# Refining a minibinder against a bacterial transposase domain

An arginine stands out at one edge of this binding site, next to a cluster of tyrosines and a stretch of helices rich in leucine. The target is a bacterial transposase IS116/IS110/IS902 C-terminal domain-containing protein, and the binder is a helical minibinder of 90 residues. All structures and outcomes described here come from computational prediction, and none has been measured.

Target sequence: MLAASIESIKSLQSQLKKLDQSIARVLDGIPNTLQSVPGIGPVLAAGILSEIGDIHRFKDQASLAKYAGLTWSKHQSGKFEADARKMIRSGNRYLRYYLIEAANSVQRNLPEYRAYYQQKYREVNKHQHKRALALTARKLVRMVDALLRNNQLYTPERPVKHT

Starting binder: MSEEESDSYQERVYEALAELADSFSDEELKELFEAVRSQMEGSTDPDELPKLKPQLMFLLFIVRLKMKQDPGNKEAKKLFDEIDDFADEI

Modelled complex:
Amino acid sequence: MLAASIESIKSLQSQLKKLDQSIARVLDGIPNTLQSVPGIGPVLAAGILSEIGDIHRFKDQASLAKYAGLTWSKHQSGKFEADARKMIRSGNRYLRYYLIEAANSVQRNLPEYRAYYQQKYREVNKHQHKRALALTARKLVRMVDALLRNNQLYTPERPVKHT
Amino acid sequence: MSEEESDSYQERVYEALAELADSFSDEELKELFEAVRSQMEGSTDPDELPKLKPQLMFLLFIVRLKMKQDPGNKEAKKLFDEIDDFADEI
């Protein structure tokens, strides 16, 4: 039983590697500027591109953020958990998933995004990770919109503003 | 890039991903989902966990494409429900 379970796990890992390679091959011949962002690989880029479609259907980055459900009531809500439930019901949940996972990867790879994530994480005592990721994803939407709308490659940004 | 060129590019991306989706049988997609789920529930290799969630999301995307291309595909719908329910739990 244990030996058969180990052999099955190795077979499953091989199948998952095949999946990743297939996605990478599809995107290799299709130029896209999202993959120029450290932390956004082929899988995340494919997901984001497919859910956005034509970037020009969105008036601006705020419209894109609203479509992804990454907008919040400012002052009166006060509670992230209630706002998070509204986001899920009002937006494209699949685009939101990809943007949040991209934000998590990007904050691990880009100092500016890491600093922003850490600042937002430490601002509250509850739901620190989910809140920080959602806000970091909202920040990432601005970059995604700019890269796609203007067909631009990512260029490193230096933090100018402090918390 | 002009608006017309951007539309053509996005169509090529979508078509390429749709062709990729068609290259997987419903059985292969189910096996891949079981692989991802087993690895995530087992947690036997912590170096593999960060790779699993994006793979799960892409499988969900592929199955969604198959359902759009063939709304009558009951096996794809069943698989979608299983993956979507699992994704909501994590």
């Amino acid at each position: 039983m244990l030996a058969a379970s180990i052999e099955s796990i190795k077979s499953l890992q091989s199948q998952l590697k095949k999946l990743d390679q297939s996605i990478a091959r599809v995107l290799d011949g299709i130029p896209n500027t999202l993959q120029s962002v450290p932390g956004i690989g082929p899988v995340l880029a494919a997901g984001i591109l497919s859910e956005i479609g034509d970037i020009h259907r969105f008036k601006d980055q705020a419209s894109l953020a609203k479509y992804a459900g990454l907008t919040w009531s400012k002052h009166q809500s006060g509670k992230f958990e209630a706002d998070a439930r509204k986001m899920i019901r009002s937006g494209n949940r699949y685009l939101r998933y990809y943007l949040i996972e991209a934000a998590n990867s990007v904050q691990r790879n880009l100092p500016e995004y890491r600093a922003y994530y850490q600042q937002k994480y430490r601002e509250v005592n509850k739901h620190q990770h989910k809140r920080a990721l959602a806000l970091t994803a909202r920040k990432l939407v601005r970059m995604v919109d700019a890269l796609l709308r203007n067909n631009q490659l990512y260029t490193p940004e230096r933090p100018v503003k402090h918390t | 890039m002009s608006e017309e060129e951007s539309d053509s590019y996005q169509e090529r991306v979508y078509e390429a991903l749709a062709e990729l989706a068609d290259s997987f049988s419903d059985e292969e997609l189910k096996e891949l989902f079981e692989a991802v789920r087993s690895q995530m529930e087992g947690s036997t290799d912590p170096d593999e966990l960060p790779k699993l969630k994006p793979q799960l999301m892409f499988l969900l995307f592929i199955v969604r494409l198959k359902m759009k291309q063939d709304p009558g595909n009951k096996e794809a719908k069943k698989l979608f429900d299983e993956i979507d329910d699992f994704a909501d739990e994590i």

In the starting model, the binder's first three helices meet the target mostly through nonpolar side chains, while its fourth offers aspartates to that arginine, target R93. Each mutant is built from the best design so far and compared with it.

## I90L

The first replacement turns the binder's last residue, I90, into leucine. The isoleucine sits in a loop and has no lasting contact with the target. Following I90L, the complex is predicted to be about equally stable. The leucine finds no partner either, so there is probably little for the change of shape to affect. The starting design stays.

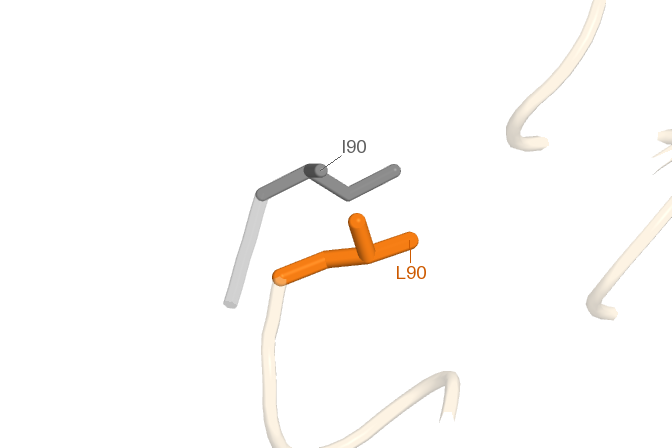
I90L, with the old side chain in gray and the new in orange; target residues, blue in these close-ups, are too distant to appear here. Only one of the repeated predictions is pictured each time, with dashes for its possible hydrogen bonds; a bond that most other predictions lack is treated as absent in the text.

## D88E

Binder D88, on helix 4, forms a salt bridge with target R93, and D88E lengthens it by one carbon. Predicted binding after D88E is about the same. The glutamate keeps the salt bridge, suggesting that either acid can reach the arginine from here. The replacement is not kept.

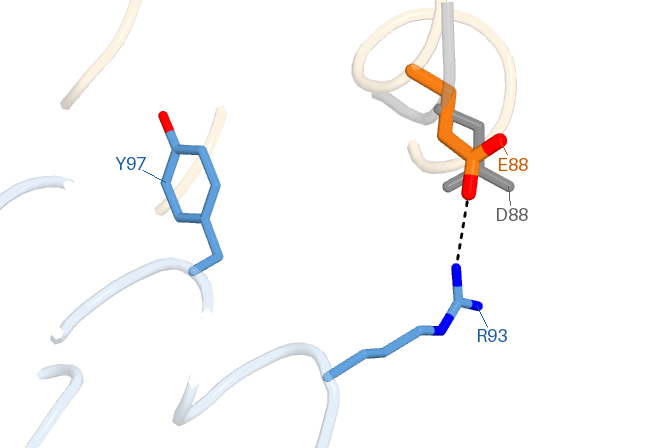
D88E beside target R93 and Y97.

## A35F

A35F puts an aromatic ring on binder helix 2, where the small alanine rests against target L12. Following A35F, modelled binding to the target is reduced. The phenylalanine reaches target L12, Q13 and L16, but binder L59 loses touch with target L19. The ring may prop the helices apart, and we keep the alanine.

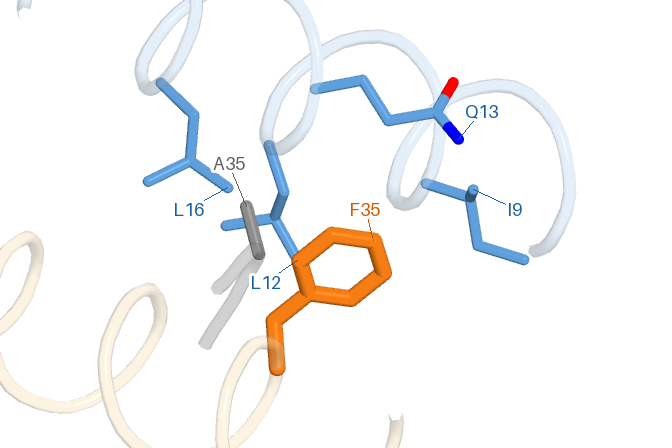
A35F among target I9, L12, Q13 and L16.

## E31N

E31N removes a negative charge from binder helix 2, where the glutamate only grazes target L12. With E31N present, the binder's hold on the target is expected to stay much as it is. The asparagine also just brushes that leucine, which offers neither side chain a polar partner. The starting design remains the best so far.

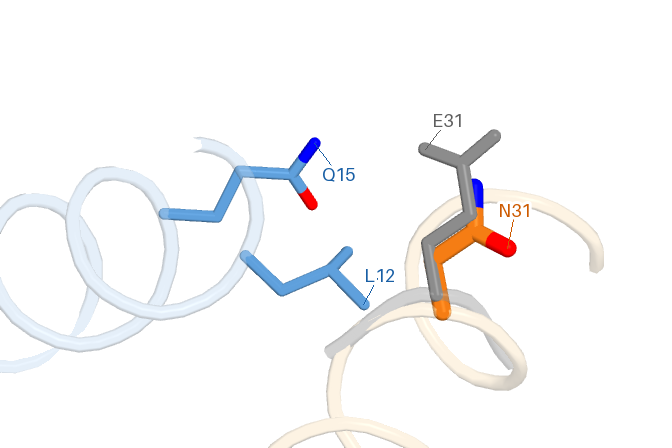
E31N near target L12 and Q15.

## F61M

Binder F61, on helix 3, lies against target S50, and F61M trades its rigid ring for a flexible nonpolar chain. Checked in silico, F61M looks like a wash. The methionine makes only light contact with target G47 and Y98, apparently an even exchange for the ring's packing. This mutant is set aside.

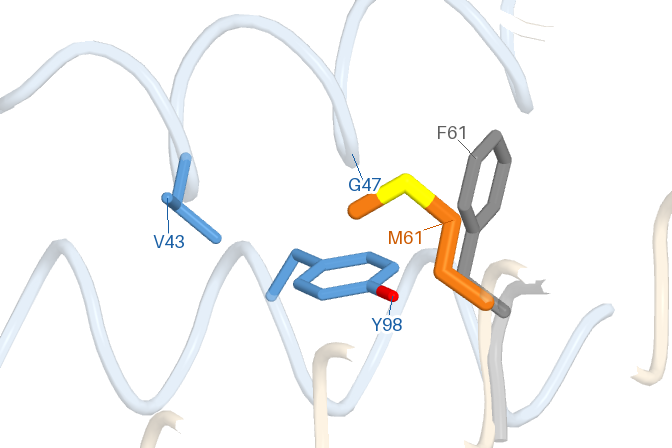
F61M with target V43, G47 and Y98, the old binder overlaid on the new pose.

## F58Y and F61M

This mutant combines F61M with F58Y, a turn away on binder helix 3. The original F58 packs against target L19, I23 and V43, and F61 against target S50. Following both replacements, the complex is predicted to be far more stable.

The binder shifts its pose. Its Y58 touches target L19 and V43, and M61 now settles against target A46, G47 and Y98. On helix 1, binder Y9 trades hydrogen bonds to the backbone of target P31 and N32 for one to target T33. Since F61M alone makes little difference, the gain probably comes from the tyrosine or from the two working together. Both carry forward in the new best design so far.

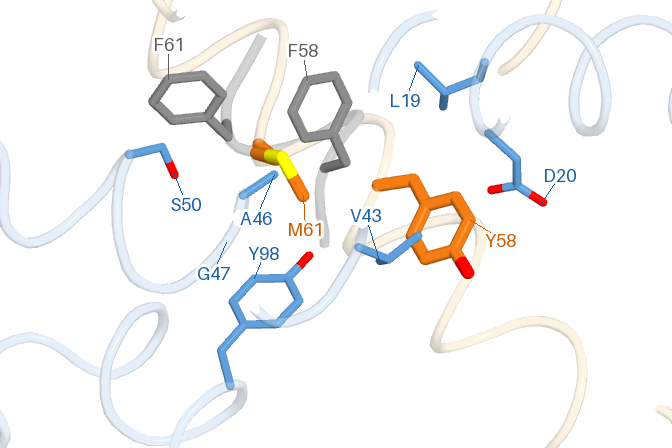
F58Y and F61M with target L19, D20, V43, A46, G47, S50 and Y98.

## E31R and D84N

E31R reverses the charge of binder E31, which now has no persistent target contact. D84N neutralizes binder D84 on helix 4, which forms a salt bridge with target R93 and both hydrogen-bonds to and packs against target Y94. Computed binding after the pair is far weaker.

The pose moves, and the new arginine merely skims target L12. The asparagine keeps the hydrogen bond to target Y94 but loses the packing and the salt bridge. The missing negative charge is a plausible cause, although this mutant cannot separate the two replacements. Neither is kept.

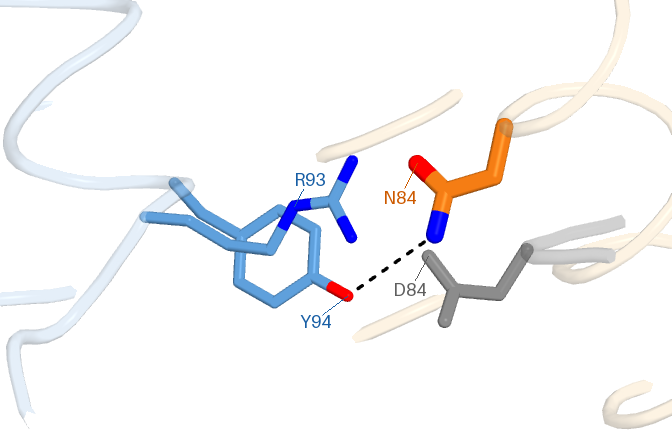
D84N beside target R93 and Y94.

## L20F

L20F enlarges a leucine on binder helix 1 that nestles against target I23 and V26. Following L20F, predicted binding is sharply reduced. The ring lies against target L19 and S22 instead, the binder shifts, and binder Y9 loses its hydrogen bond to target T33. Phenylalanine seems too bulky for the leucine's seat, so L20 stays.

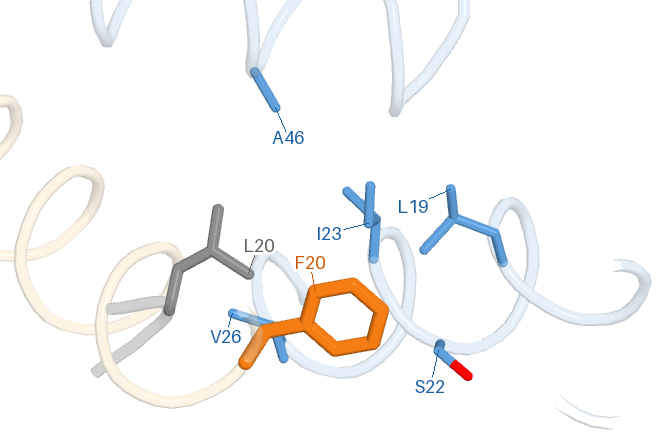
L20F with target L19, S22, I23, V26 and A46.

## P54F

Binder P54, on helix 3, makes only a glancing contact with target Y97, and P54F swaps it for an aromatic residue. With P54F present, the binder's hold is expected to loosen. The ring gains contact with target V43, but binder D84 no longer packs against target Y94 and binder E19 loses a salt bridge to target R25. The bulk, or the loss of proline's backbone constraint, may disturb the fit. We retain the proline.

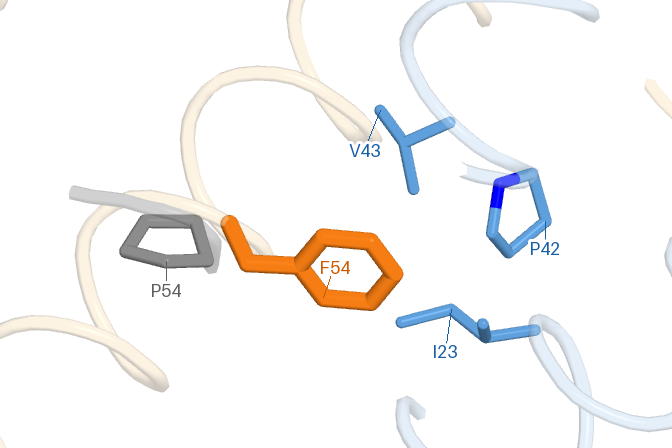
P54F with target I23, P42 and V43, the old binder overlaid on the new pose.

## V36A

V36A trims a valine on binder helix 2 that currently leans on target L12. Checked in silico, V36A looks like a binder upgrade.

The alanine hardly touches target L16, so its own contacts do not explain the gain. Farther away, binder Y9 leaves target T33 and N151 for N32 and L49, and binder Q10 gains a hydrogen bond to the backbone of target I55. A smaller side chain may let the whole binder settle better, and alanine also suits a helix better than valine does. V36A joins F58Y and F61M in the best design so far.

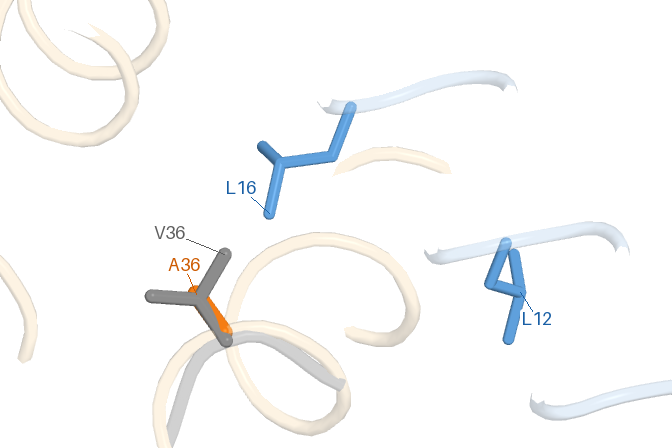
V36A near target L12 and L16.

## Y58F

Y58F removes the hydroxyl from binder Y58, which by now packs against target L19, D20, I23, V43 and Y98. Following Y58F, the modelled complex is far less stable.

The phenylalanine keeps the aliphatic neighbors but loses target D20 and Y98, and binder Y9 and Q10 lose packing against target L148. This single replacement isolates the value of the hydroxyl. It plausibly suits the polar edge of an otherwise greasy pocket, though no specific hydrogen bond is evident. The tyrosine stays.

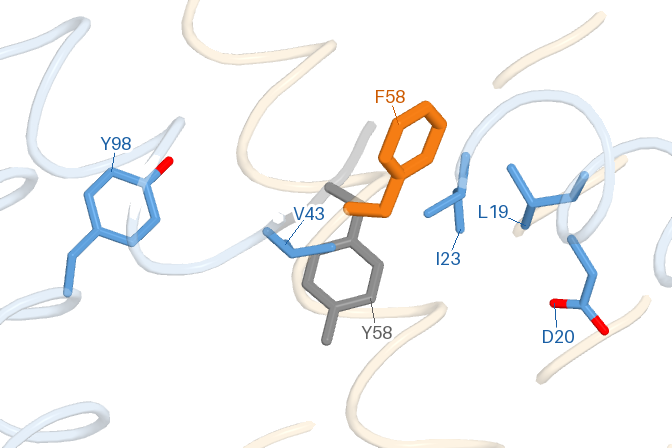
Y58F among target L19, D20, I23, V43 and Y98.

## M57F

M57F replaces a methionine on binder helix 3 that lies against target Y94 and Y97 and makes a backbone hydrogen bond with target Y98. Predicted binding after M57F is essentially unchanged. The phenylalanine preserves all of these contacts, so the tyrosine cluster appears to accept either large nonpolar side chain. We continue with methionine.

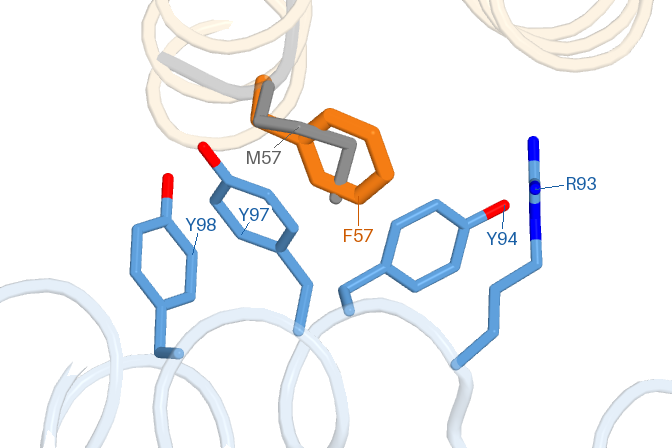
M57F with target R93, Y94, Y97 and Y98.

## L20F in the V36A background

L20F now enters the design carrying V36A, where binder L20 contacts target S22, I23 and V26. Following the replacement, computed binding is greatly reduced. The ring moves to target Q15 and L19, the pose changes, and binder Q10 loses its hydrogen bond to target I55. In both backgrounds phenylalanine abandons target I23 and V26, which supports a size or shape limit here. Leucine is retained.

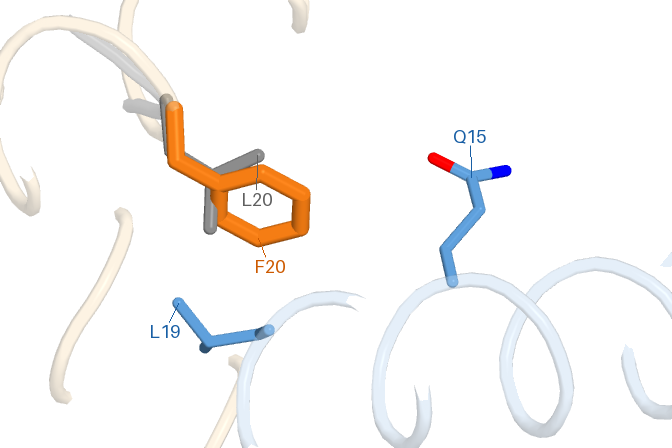
L20F with target Q15 and L19, the old binder overlaid on the new pose.

## D84E

D84E lengthens binder D84 while keeping its charge. The aspartate holds target R93 through a salt bridge and a backbone hydrogen bond, and target Y94 through a hydrogen bond and packing. With D84E present, the binder's hold is predicted to loosen greatly.

The glutamate retains only the salt bridge, so charge alone seems insufficient. Taken with the mutant containing D84N, this suggests that aspartate has both the charge and the length to engage the two neighbors at once. D84 stays.

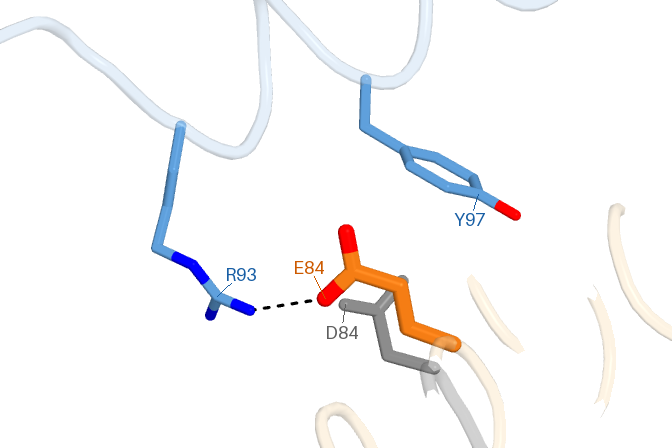
D84E beside target R93 and Y97.

## L60F and M61Q

On binder helix 3, L60F enlarges a leucine resting on target Y94. M61Q puts an amide in place of the methionine packed against target I23, A46, G47 and Y98. Checked in silico, the pair looks like a major downgrade.

No reliable pose emerges, so the new contacts cannot be read. Crowding by the ring or burial of the polar amide could be responsible, but neither is tested alone. Both replacements are dropped.

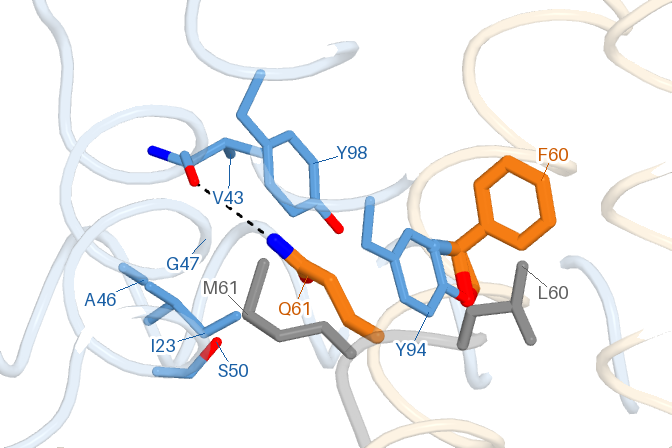
L60F and M61Q with target I23, V43, A46, G47, S50, Y94 and Y98.

## The best design

The best design overall carries V36A, F58Y and F61M. It is predicted to bind far better than the starting design, and its interface is modelled with confidence.

Final binder: MSEEESDSYQERVYEALAELADSFSDEELKELFEAARSQMEGSTDPDELPKLKPQLMYLLMIVRLKMKQDPGNKEAKKLFDEIDDFADEI

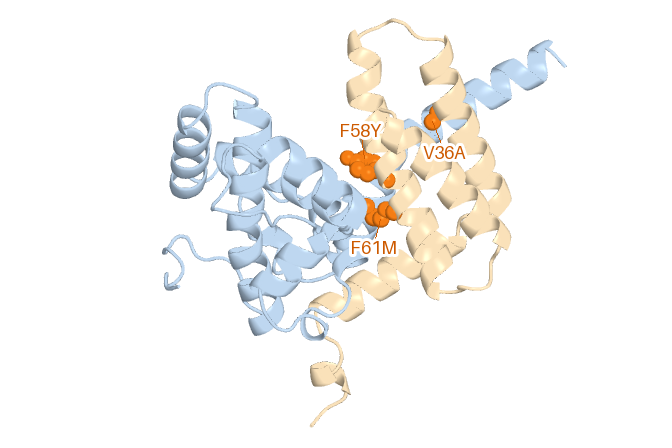
The final complex, with the target in pale blue, the binder in pale orange and the changed side chains as orange spheres.

## What this target wants from a binder

The predictions favor a nonpolar center on binder helix 3, with tyrosine at 58 spanning the target's aliphatic patch and reaching target D20 and Y98. Methionine works beside it at binder position 61, and position 57 accepts methionine or phenylalanine against the target's tyrosines. On helix 1, leucine at 20 fits target I23 and V26, while alanines at 35 and 36 suit the region facing target L12 and L16.

Around this center, the models favor aspartate at binder position 84 for target R93 and Y94, with either acid at 88. Binder R64 and K68 pair with target E51, and binder Y9 and Q10 anchor helix 1 near target L148, though none of these is varied here.

The predictions argue against phenylalanine at binder positions 20, 35 and 54, against removing the hydroxyl at 58 or lengthening the acid at 84, and against the pairs E31R with D84N and L60F with M61Q. On this surface, they reward side chains that fit the available space more than those that simply add bulk.